Biochemist: The target is the small ribosomal subunit protein uS17c, from a fungus of uncertain classification: MRQNLVGMVVSTAMQKTVKVKVPRLKVHKLTQKEMLSHKNYLAHDESGSCILGDIVRIQACRPLSKKKHFSVAEVMKKARTYTDPETGKILQ

The starting binder is a nanobody, numbered sequentially along its chain: DVQLQESGGGSVQAGGSLTLSCTASGLLIRYAVMGWYRQAPGKERELIATISPLGRPKYKDSVQGRFIITRDNTGDNTKSTVTLQMNRLKPEDTAVYYCNTRSLMTGEETWGQGTRVTVSS

Modelled complex:
Amino acid sequence: MRQNLVGMVVSTAMQKTVKVKVPRLKVHKLTQKEMLSHKNYLAHDESGSCILGDIVRIQACRPLSKKKHFSVAEVMKKARTYTDPETGKILQ
Amino acid sequence: DVQLQESGGGSVQAGGSLTLSCTASGLLIRYAVMGWYRQAPGKERELIATISPLGRPKYKDSVQGRFIITRDNTGDNTKSTVTLQMNRLKPEDTAVYYCNTRSLMTGEETWGQGTRVTVSS
Repeated sequence: MRQNLVGMVVSTAMQKTVKVKVPRLKVHKLTQKEMLSHKNYLAHDESGSCILGDIVRIQACRPLSKKKHFSVAEVMKKARTYTDPETGKILQ
Repeated sequence: DVQLQESGGGSVQAGGSLTLSCTASGLLIRYAVMGWYRQAPGKERELIATISPLGRPKYKDSVQGRFIITRDNTGDNTKSTVTLQMNRLKPEDTAVYYCNTRSLMTGEETWGQGTRVTVSS
């Protein structure tokens, strides 16, 4: 079974590649307290349809580049957007 | 989308106790801050208690020491239940109490429909 991670798209600046922020909950070994952290992953976005704020499932794949070992498998929730009625542009 | 289920309101005499419960379901709910707000008639809605994904509570001064917020998360990250134990209730605590979630990932807020609490003298 390939590894699956769920996170939020935080960058779409690269062609067919998104940066996905994946939350992590760690237990501090000494105090036994939970610690909230994050890790960013590069994921291939073949369709190019992901936008900032989308919640996506990314799946481990064969390396597509030195740092890109994941691809977008599913958009689980689309970021909220609206269309400006005067211009027709999609805004976030 | 986040769904909230609230319970536990009602009427009580001053000095009594009530427990409010809120179960939130949704994607990555484990990573949301949850809390309780209240709104008395003619007043603005006010934050009274929050609890972080890490279980760290914060309280408004007027309820500190009387109210206890706790959180129970499921292992699959999609459900959390928050409980507000309200002790030594005063007539001033009479309000509609609202459960709230705020995603640390998206900033999205979700509100419960409200639970009425009446404290009589």

Where do they meet?

Structural biologist: Mostly on the target's strands, where Val6, Met8, Pro23, Leu25, Leu36, Ile55 and Met76 offer nonpolar surface, with charged Glu34, Lys77 and Arg80 nearby. The nanobody's three binding loops, CDR1 to CDR3, supply most contacts. All structures and binding effects here are computed, not measured.

Biochemist: Taking that nanobody as the baseline, what about methionine in place of Leu27, aspartate in place of Arg30 and glutamine in place of Tyr31, all in CDR1?

Structural biologist: Predicted affinity falls sharply, and no reliable pose emerges. In the baseline, these residues touch the target's Met76, Leu25, Pro23 and Leu36, and Arg30 forms a salt bridge with target Glu34. Aspartate might repel that glutamate, while glutamine offers less nonpolar surface than tyrosine.

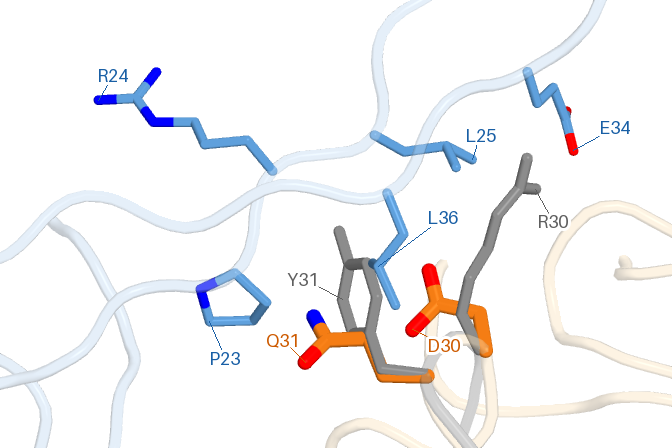
Glutamine in place of Tyr31 and aspartate in place of Arg30, overlaid on the earlier pose near Pro23, Leu25 and Glu34, with old side chains gray, new ones orange and target residues blue. These views use one predicted model apiece and draw its polar contacts as dashes; a bond that most other predictions lack is treated as absent in the text.

Biochemist: And valine in place of Leu28, alanine in place of Arg30 and phenylalanine in place of Tyr31?

Structural biologist: That is a poorer predicted binder, with an uncertain placement. Leu28 normally rests on the target's Val6 and Ile55. All three swaps remove atoms, so lost contact is plausible, but their effects can't be separated.

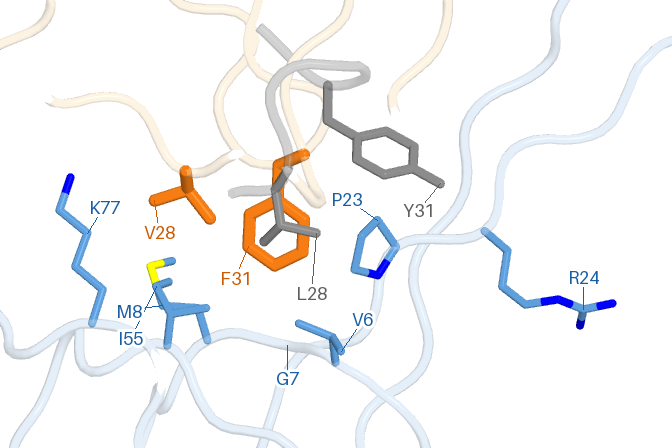
Phenylalanine in place of Tyr31 and valine in place of Leu28, near target Val6, Pro23 and Ile55.

Biochemist: In CDR2, arginine in place of Leu54 and threonine in place of Lys58?

Structural biologist: The calculation disfavors them and leaves the pose unresolved. Leu54 lies against the target's Glu34, Met35 and Leu36, whereas Lys58 has no consistent partner. Arginine may suit that spot less well, despite the nearby negative charge.

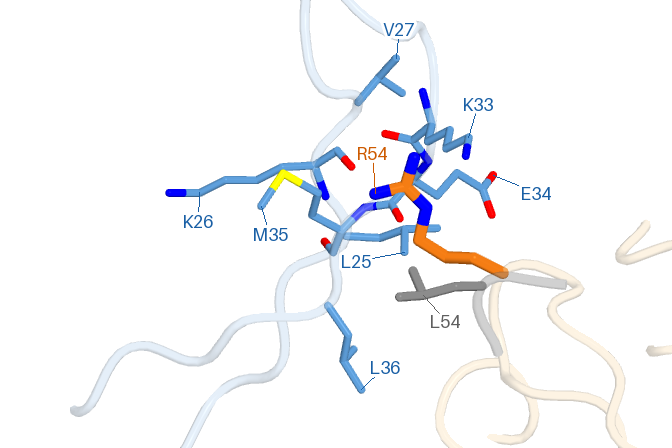
Arginine in place of Leu54, overlaid on the earlier pose beside target Glu34, Met35 and Leu36.

Biochemist: In CDR3, phenylalanine in place of Leu104, valine in place of Thr106 and proline in place of Glu108?

Structural biologist: Predicted binding is reduced, with no dependable structure. In the baseline, Leu104 grazes target Leu36, Thr106 touches target Met8, and Glu108 pairs with the target's Lys77 and Arg80. Proline cannot make those salt bridges and restricts the backbone, which may contribute.

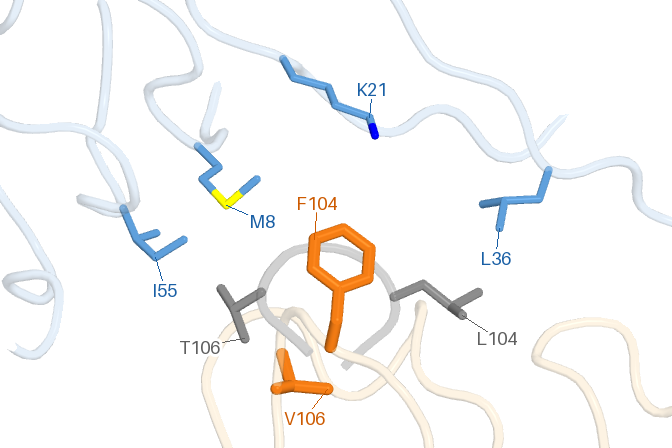
Phenylalanine in place of Leu104 and valine in place of Thr106, overlaid on the earlier pose near target Met8 and Leu36.

Biochemist: How about threonine in place of Arg30 and serine in place of Tyr31?

Structural biologist: The modelled interaction gets much weaker, and the binder finds no clear position. These short, polar side chains probably cannot cover the target's Leu25, Pro23 and Leu36 as the originals do.

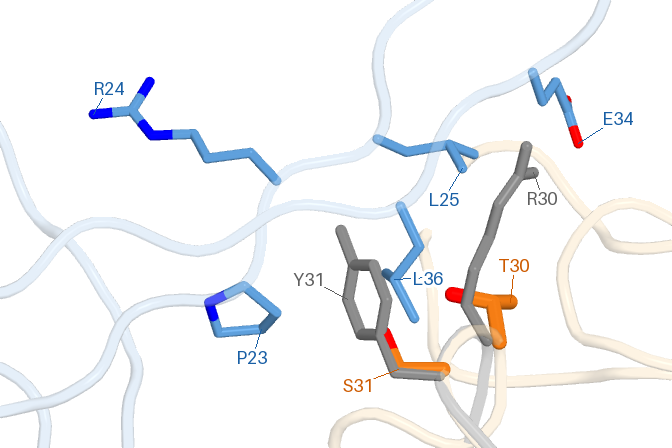
Serine in place of Tyr31 and threonine in place of Arg30, overlaid on the earlier pose by target Pro23, Leu25 and Leu36.

Biochemist: Isoleucine in place of Leu28, phenylalanine in place of Arg30 and arginine in place of Glu108?

Structural biologist: Strongly disfavored by the calculation. The pose is unreliable, but the swaps remove the charges that pair with the target's Glu34, Lys77 and Arg80. The new arginine could also be repelled by the latter two.

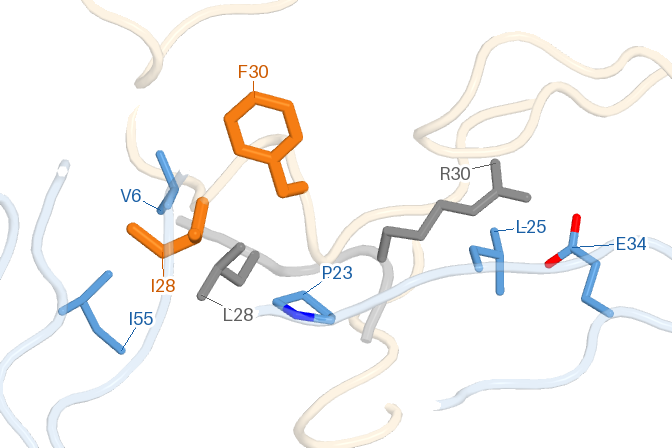
Isoleucine in place of Leu28 and phenylalanine in place of Arg30, near target Val6, Leu25, Glu34 and Ile55.

Biochemist: What about glutamate in place of Leu27, valine in place of Leu28 and phenylalanine in place of Met105?

Structural biologist: Predicted affinity rises, and this design becomes the baseline. Phe105 keeps methionine's contacts with the target's Met8, Lys21 and Pro23 and adds Gly7 and His38. Glu27 touches target Lys77 as well as Met76, while Val28 only brushes target Val6 and Ile55. Binder Ser52 gains a hydrogen bond to target Glu34, and Arg30 loses its salt bridge, so that pairing seems dispensable. The ring's broader coverage may help, though no swap is isolated.

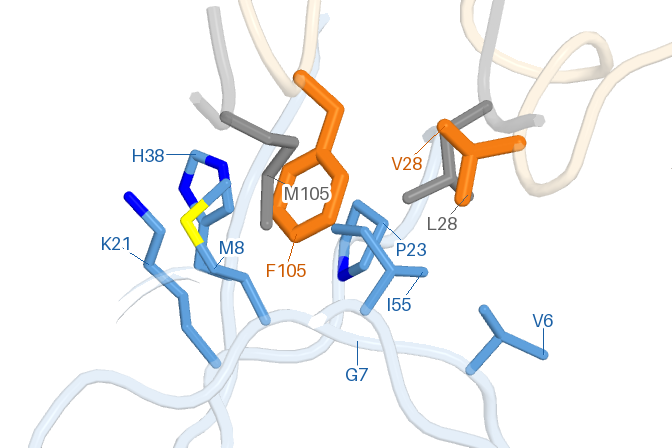
Phenylalanine in place of Met105 and valine in place of Leu28, among target Val6, Gly7, Met8, Pro23 and His38.

Biochemist: From there, threonine in place of Ser52 and serine in place of Phe105?

Structural biologist: A much poorer predicted binder, without a trustworthy pose. Serine likely leaves the surface around target Met8 and Pro23 uncovered, and threonine's extra methyl might disturb the hydrogen bond to target Glu34.

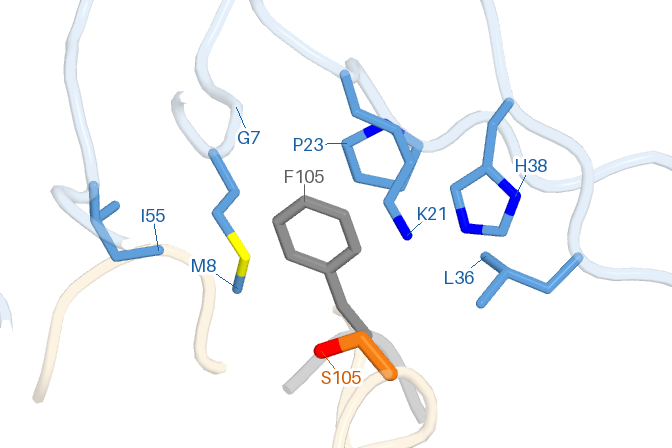
Serine in place of Phe105, overlaid on the earlier pose near target Gly7, Met8 and Pro23.

Biochemist: Asparagine in place of Leu54 and tyrosine in place of Phe105?

Structural biologist: Predicted binding is greatly reduced. Tyr105 hydrogen-bonds to the backbone of target Val6 but loses the target's Met8, Lys21 and His38. Asn54 just grazes target Leu25, giving up leucine's packing there and its contacts with target Glu34. The new hydrogen bond apparently doesn't repay the losses.

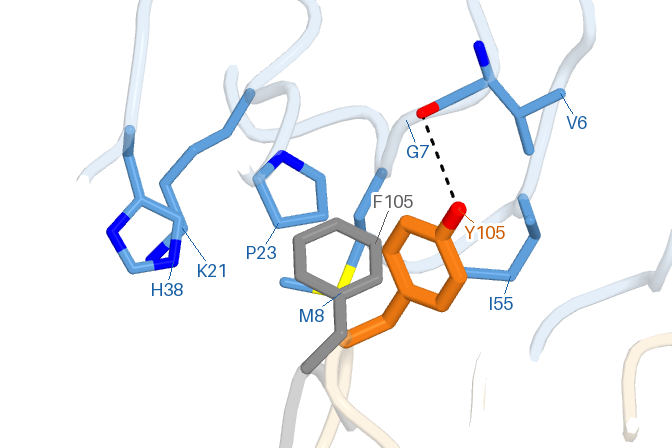
Tyrosine in place of Phe105, near target Val6, Gly7, Met8 and Pro23.

Biochemist: Arginine in place of Lys58, and glutamine in place of Glu109 in CDR3?

Structural biologist: The calculation favors this pair, so it joins the baseline. Direct contacts don't explain why: Arg58 only skims target Lys33, and position 109 has no lasting partner either way. The pose shifts, however. Val28 settles against the target's Ile55, Met76 and Lys77, Tyr31 leaves target Pro23 and sits on Val6, and Phe105 covers the target's Val6, Gly7, Met8, Pro23 and Ile55.

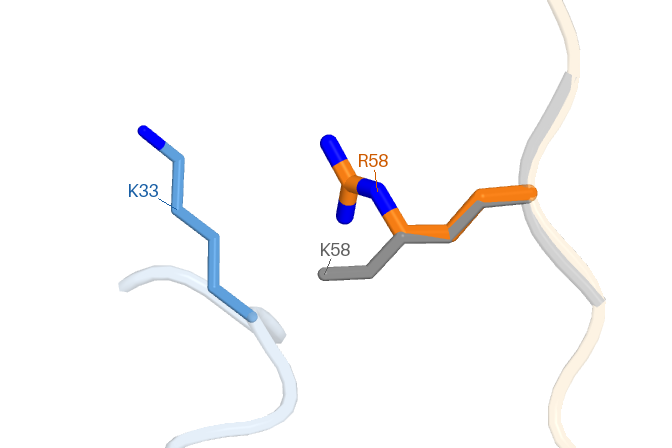
Arginine in place of Lys58 near target Lys33, with the old binder overlaid on the new pose.

Biochemist: Suppose we restore leucine in place of Val28 and methionine in place of Phe105?

Structural biologist: Predicted affinity falls steeply, and no convincing pose remains. Both sit by target Ile55 in the baseline, so the shifted arrangement may depend on compact valine, the flat ring, or both.

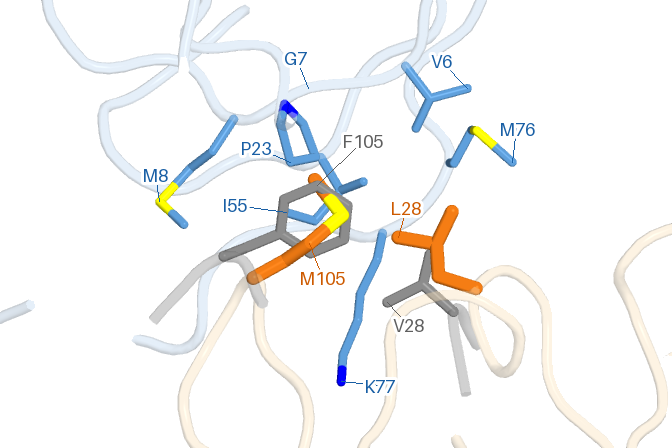
Methionine in place of Phe105 and leucine in place of Val28, near target Met8, Pro23, Ile55 and Met76.

Biochemist: In CDR2, threonine in place of Arg56 and proline in place of Arg58?

Structural biologist: Predicted binding is essentially unchanged, and the baseline stays. Arg56 lies against the target's Val27 and Glu34 and hydrogen-bonds to the backbone of its Gln32. Threonine keeps only glancing contact, and Pro58 has no steady partner. Neither arginine appears essential.

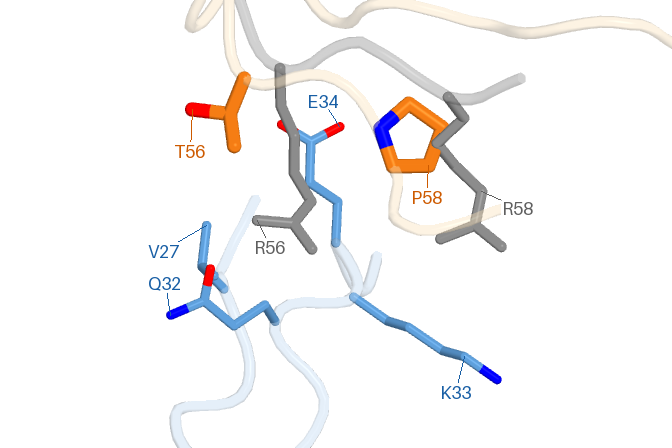
Threonine in place of Arg56 and proline in place of Arg58, by target Val27, Gln32, Lys33 and Glu34.

Biochemist: Leucine in place of Tyr31 and leucine in place of Arg56?

Structural biologist: The modelled interaction becomes far weaker, with the placement in doubt. Since position 56 tolerates threonine, suspicion falls on losing the tyrosine ring over target Val6, though leucine at 56 could carry its own cost.

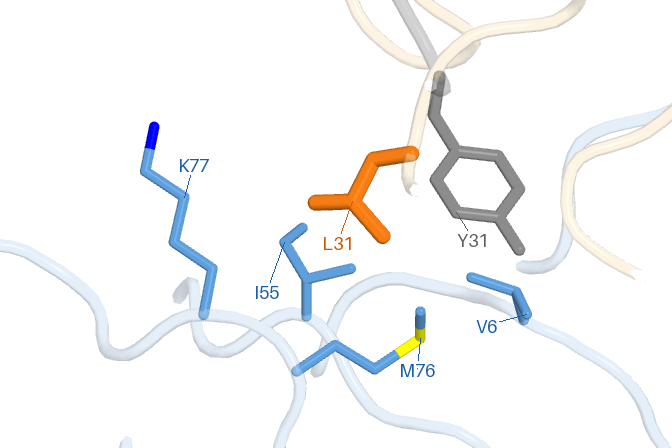
Leucine in place of Tyr31, near target Val6, Ile55 and Met76.

Biochemist: Isoleucine in place of Tyr31, tryptophan in place of Ser52 and isoleucine in place of Leu104?

Structural biologist: The calculation heavily disfavors that design and cannot place it reliably. Tryptophan may crowd target Glu34, where serine hydrogen-bonds. Leu104 now nestles among the target's Pro23, Leu25 and Leu36, where isoleucine's different branching may fit poorly. The ring over target Val6 goes too.

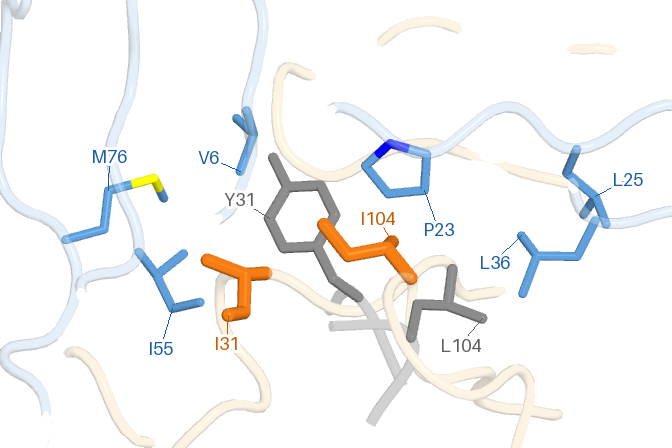
Isoleucine in place of both Leu104 and Tyr31, near target Val6, Pro23, Leu25 and Leu36.

Biochemist: Tyrosine in place of Ala32 in CDR1, with aspartate in place of Thr106?

Structural biologist: This is a better predicted binder, and both swaps enter the baseline. Alanine has no regular contact, but tyrosine reaches target Lys77 with a hydrogen bond. Asp106 sits more closely against target Met8 than threonine does, and Leu104 gains a backbone hydrogen bond to target His38. Any of these could contribute.

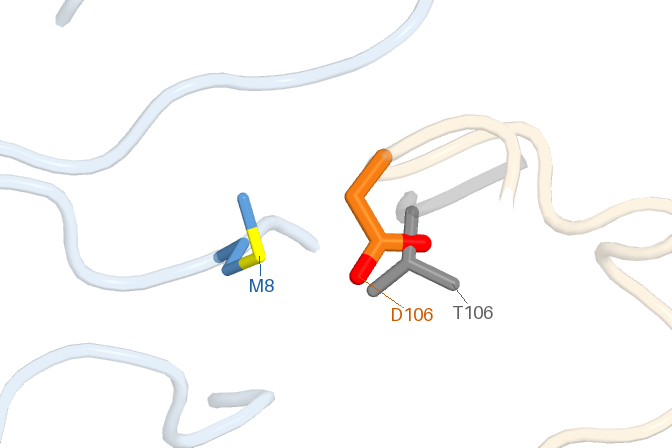
Aspartate in place of Thr106, beside target Met8.

Biochemist: Within CDR2, arginine in place of Ser52, arginine in place of Leu54 and threonine in place of Pro57?

Structural biologist: Predicted affinity falls. Arg52 trades serine's hydrogen bond for a salt bridge with target Glu34, which Arg56 also joins. But Arg54 loses leucine's contacts with the target's Leu25 and Glu34, and binder Pro53 leaves Leu25 too. Position 57 stays out of steady contact. Extra charge pairing seems not to offset the lost packing.

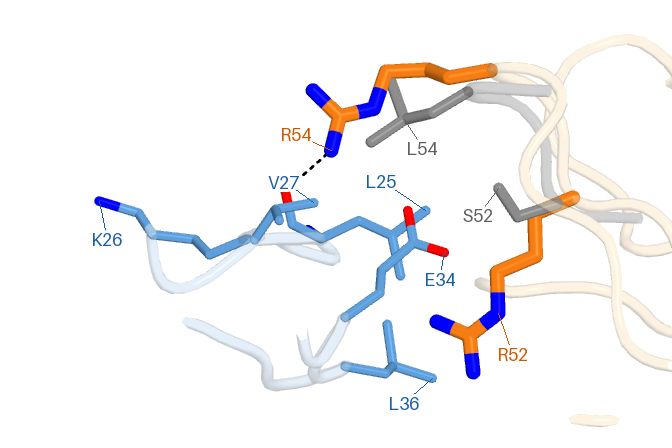
Arginine in place of both Ser52 and Leu54, near target Leu25, Val27 and Glu34.

Biochemist: And arginine in place of both Ser52 and Leu54, with isoleucine in place of Pro53?

Structural biologist: Predicted binding is about level, so the baseline stands. Arg52 again pairs with target Glu34 and touches Leu25, while Ile53 and Arg54 lose their predecessors' contacts. Phe105 gains a backbone hydrogen bond to target Lys21, possibly compensating. Leu54 is thus replaceable in some combinations.

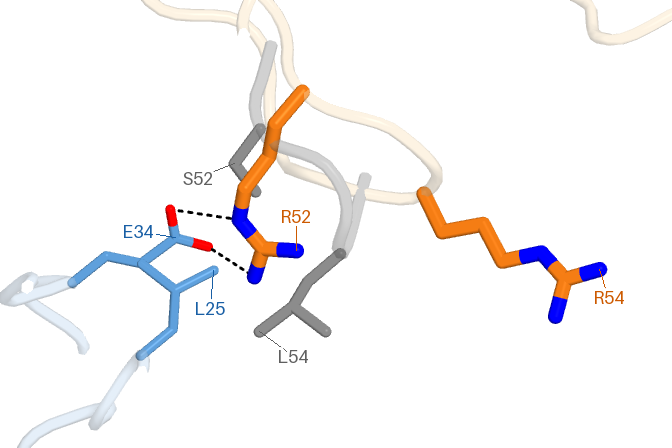
Arginine in place of both Ser52 and Leu54, beside target Leu25 and Glu34.

Biochemist: Leucine in place of Tyr31, isoleucine in place of Arg56 and tryptophan in place of Glu108?

Structural biologist: The modelled interaction weakens greatly. Leu31 still touches target Val6, and Ile56 keeps target Glu34 but loses Val27. Trp108 merely grazes target Arg80, so the missing salt bridge there is a plausible contributor.

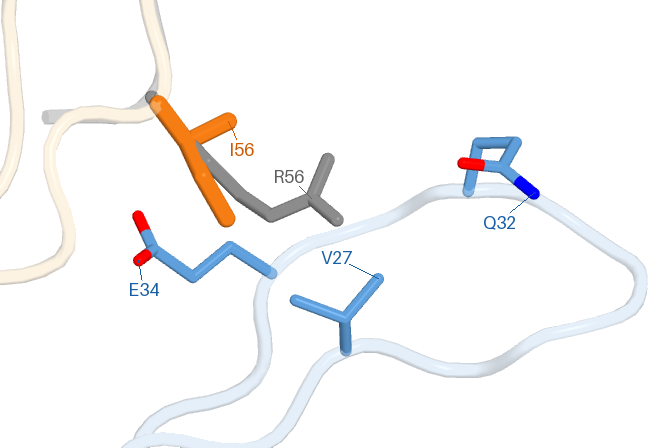
Isoleucine in place of Arg56, near target Val27, Gln32 and Glu34.

Biochemist: Histidine in place of Tyr31, leucine in place of Arg56 and phenylalanine in place of Leu104?

Structural biologist: Predicted binding is sharply reduced. His31 retains target Val6, while Leu56 loses target Val27. Phe104 keeps the target's Leu25 and Leu36 but loses Pro23 and the backbone hydrogen bond to His38, suggesting that the ring fits this spot poorly.

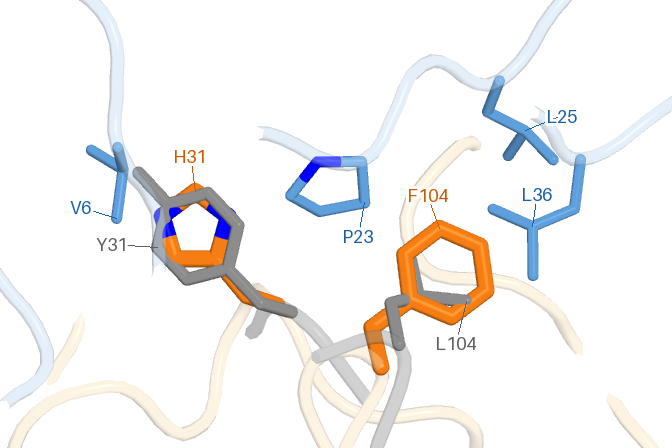
Phenylalanine in place of Leu104 and histidine in place of Tyr31, near target Val6, Pro23, Leu25 and Leu36.

Biochemist: Which design comes out best overall?

Structural biologist: The baseline carrying Glu27, Val28, Tyr32, Arg58, Phe105, Asp106 and Gln109. It is a far better predicted binder than the start, with a confidently modelled interface: DVQLQESGGGSVQAGGSLTLSCTASGEVIRYYVMGWYRQAPGKERELIATISPLGRPRYKDSVQGRFIITRDNTGDNTKSTVTLQMNRLKPEDTAVYYCNTRSLFDGEQTWGQGTRVTVSS

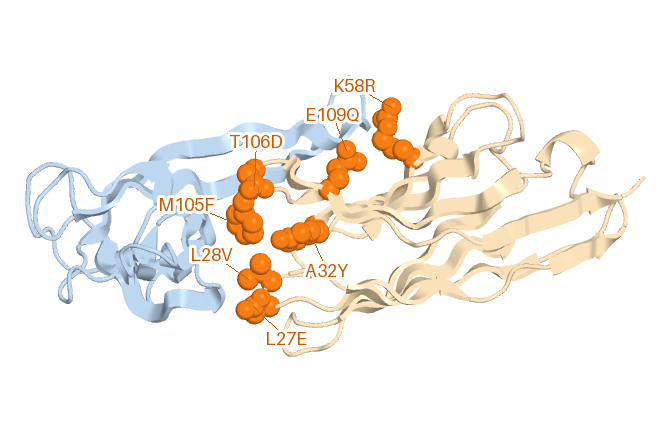
The final complex, with the target pale blue, the binder pale orange and side chains that differ from the start as orange spheres.

Biochemist: So what does this target want from a binder?

Structural biologist: The predictions favor well-fitted nonpolar side chains on its strands: phenylalanine at binder position 105 across target Val6, Gly7, Met8, Pro23 and Ile55; leucine at 104 among target Pro23, Leu25 and Leu36; and compact valine at 28 against target Ile55 and Met76. Tyr31 over target Val6 looks worth keeping, since every design replacing it is disfavored, though always alongside other swaps.

Around that core, they favor polar partners: Tyr32 for target Lys77, Ser52 for target Glu34, and acidic Asp1 and Glu108 for target Arg80. Binder positions 56 and 58 seem more forgiving. Going by these combined swaps, avoid shrinking or adding polarity to Phe105, reshaping Leu104, removing the negative charge at 108, or counting on extra salt bridges to make up for lost packing.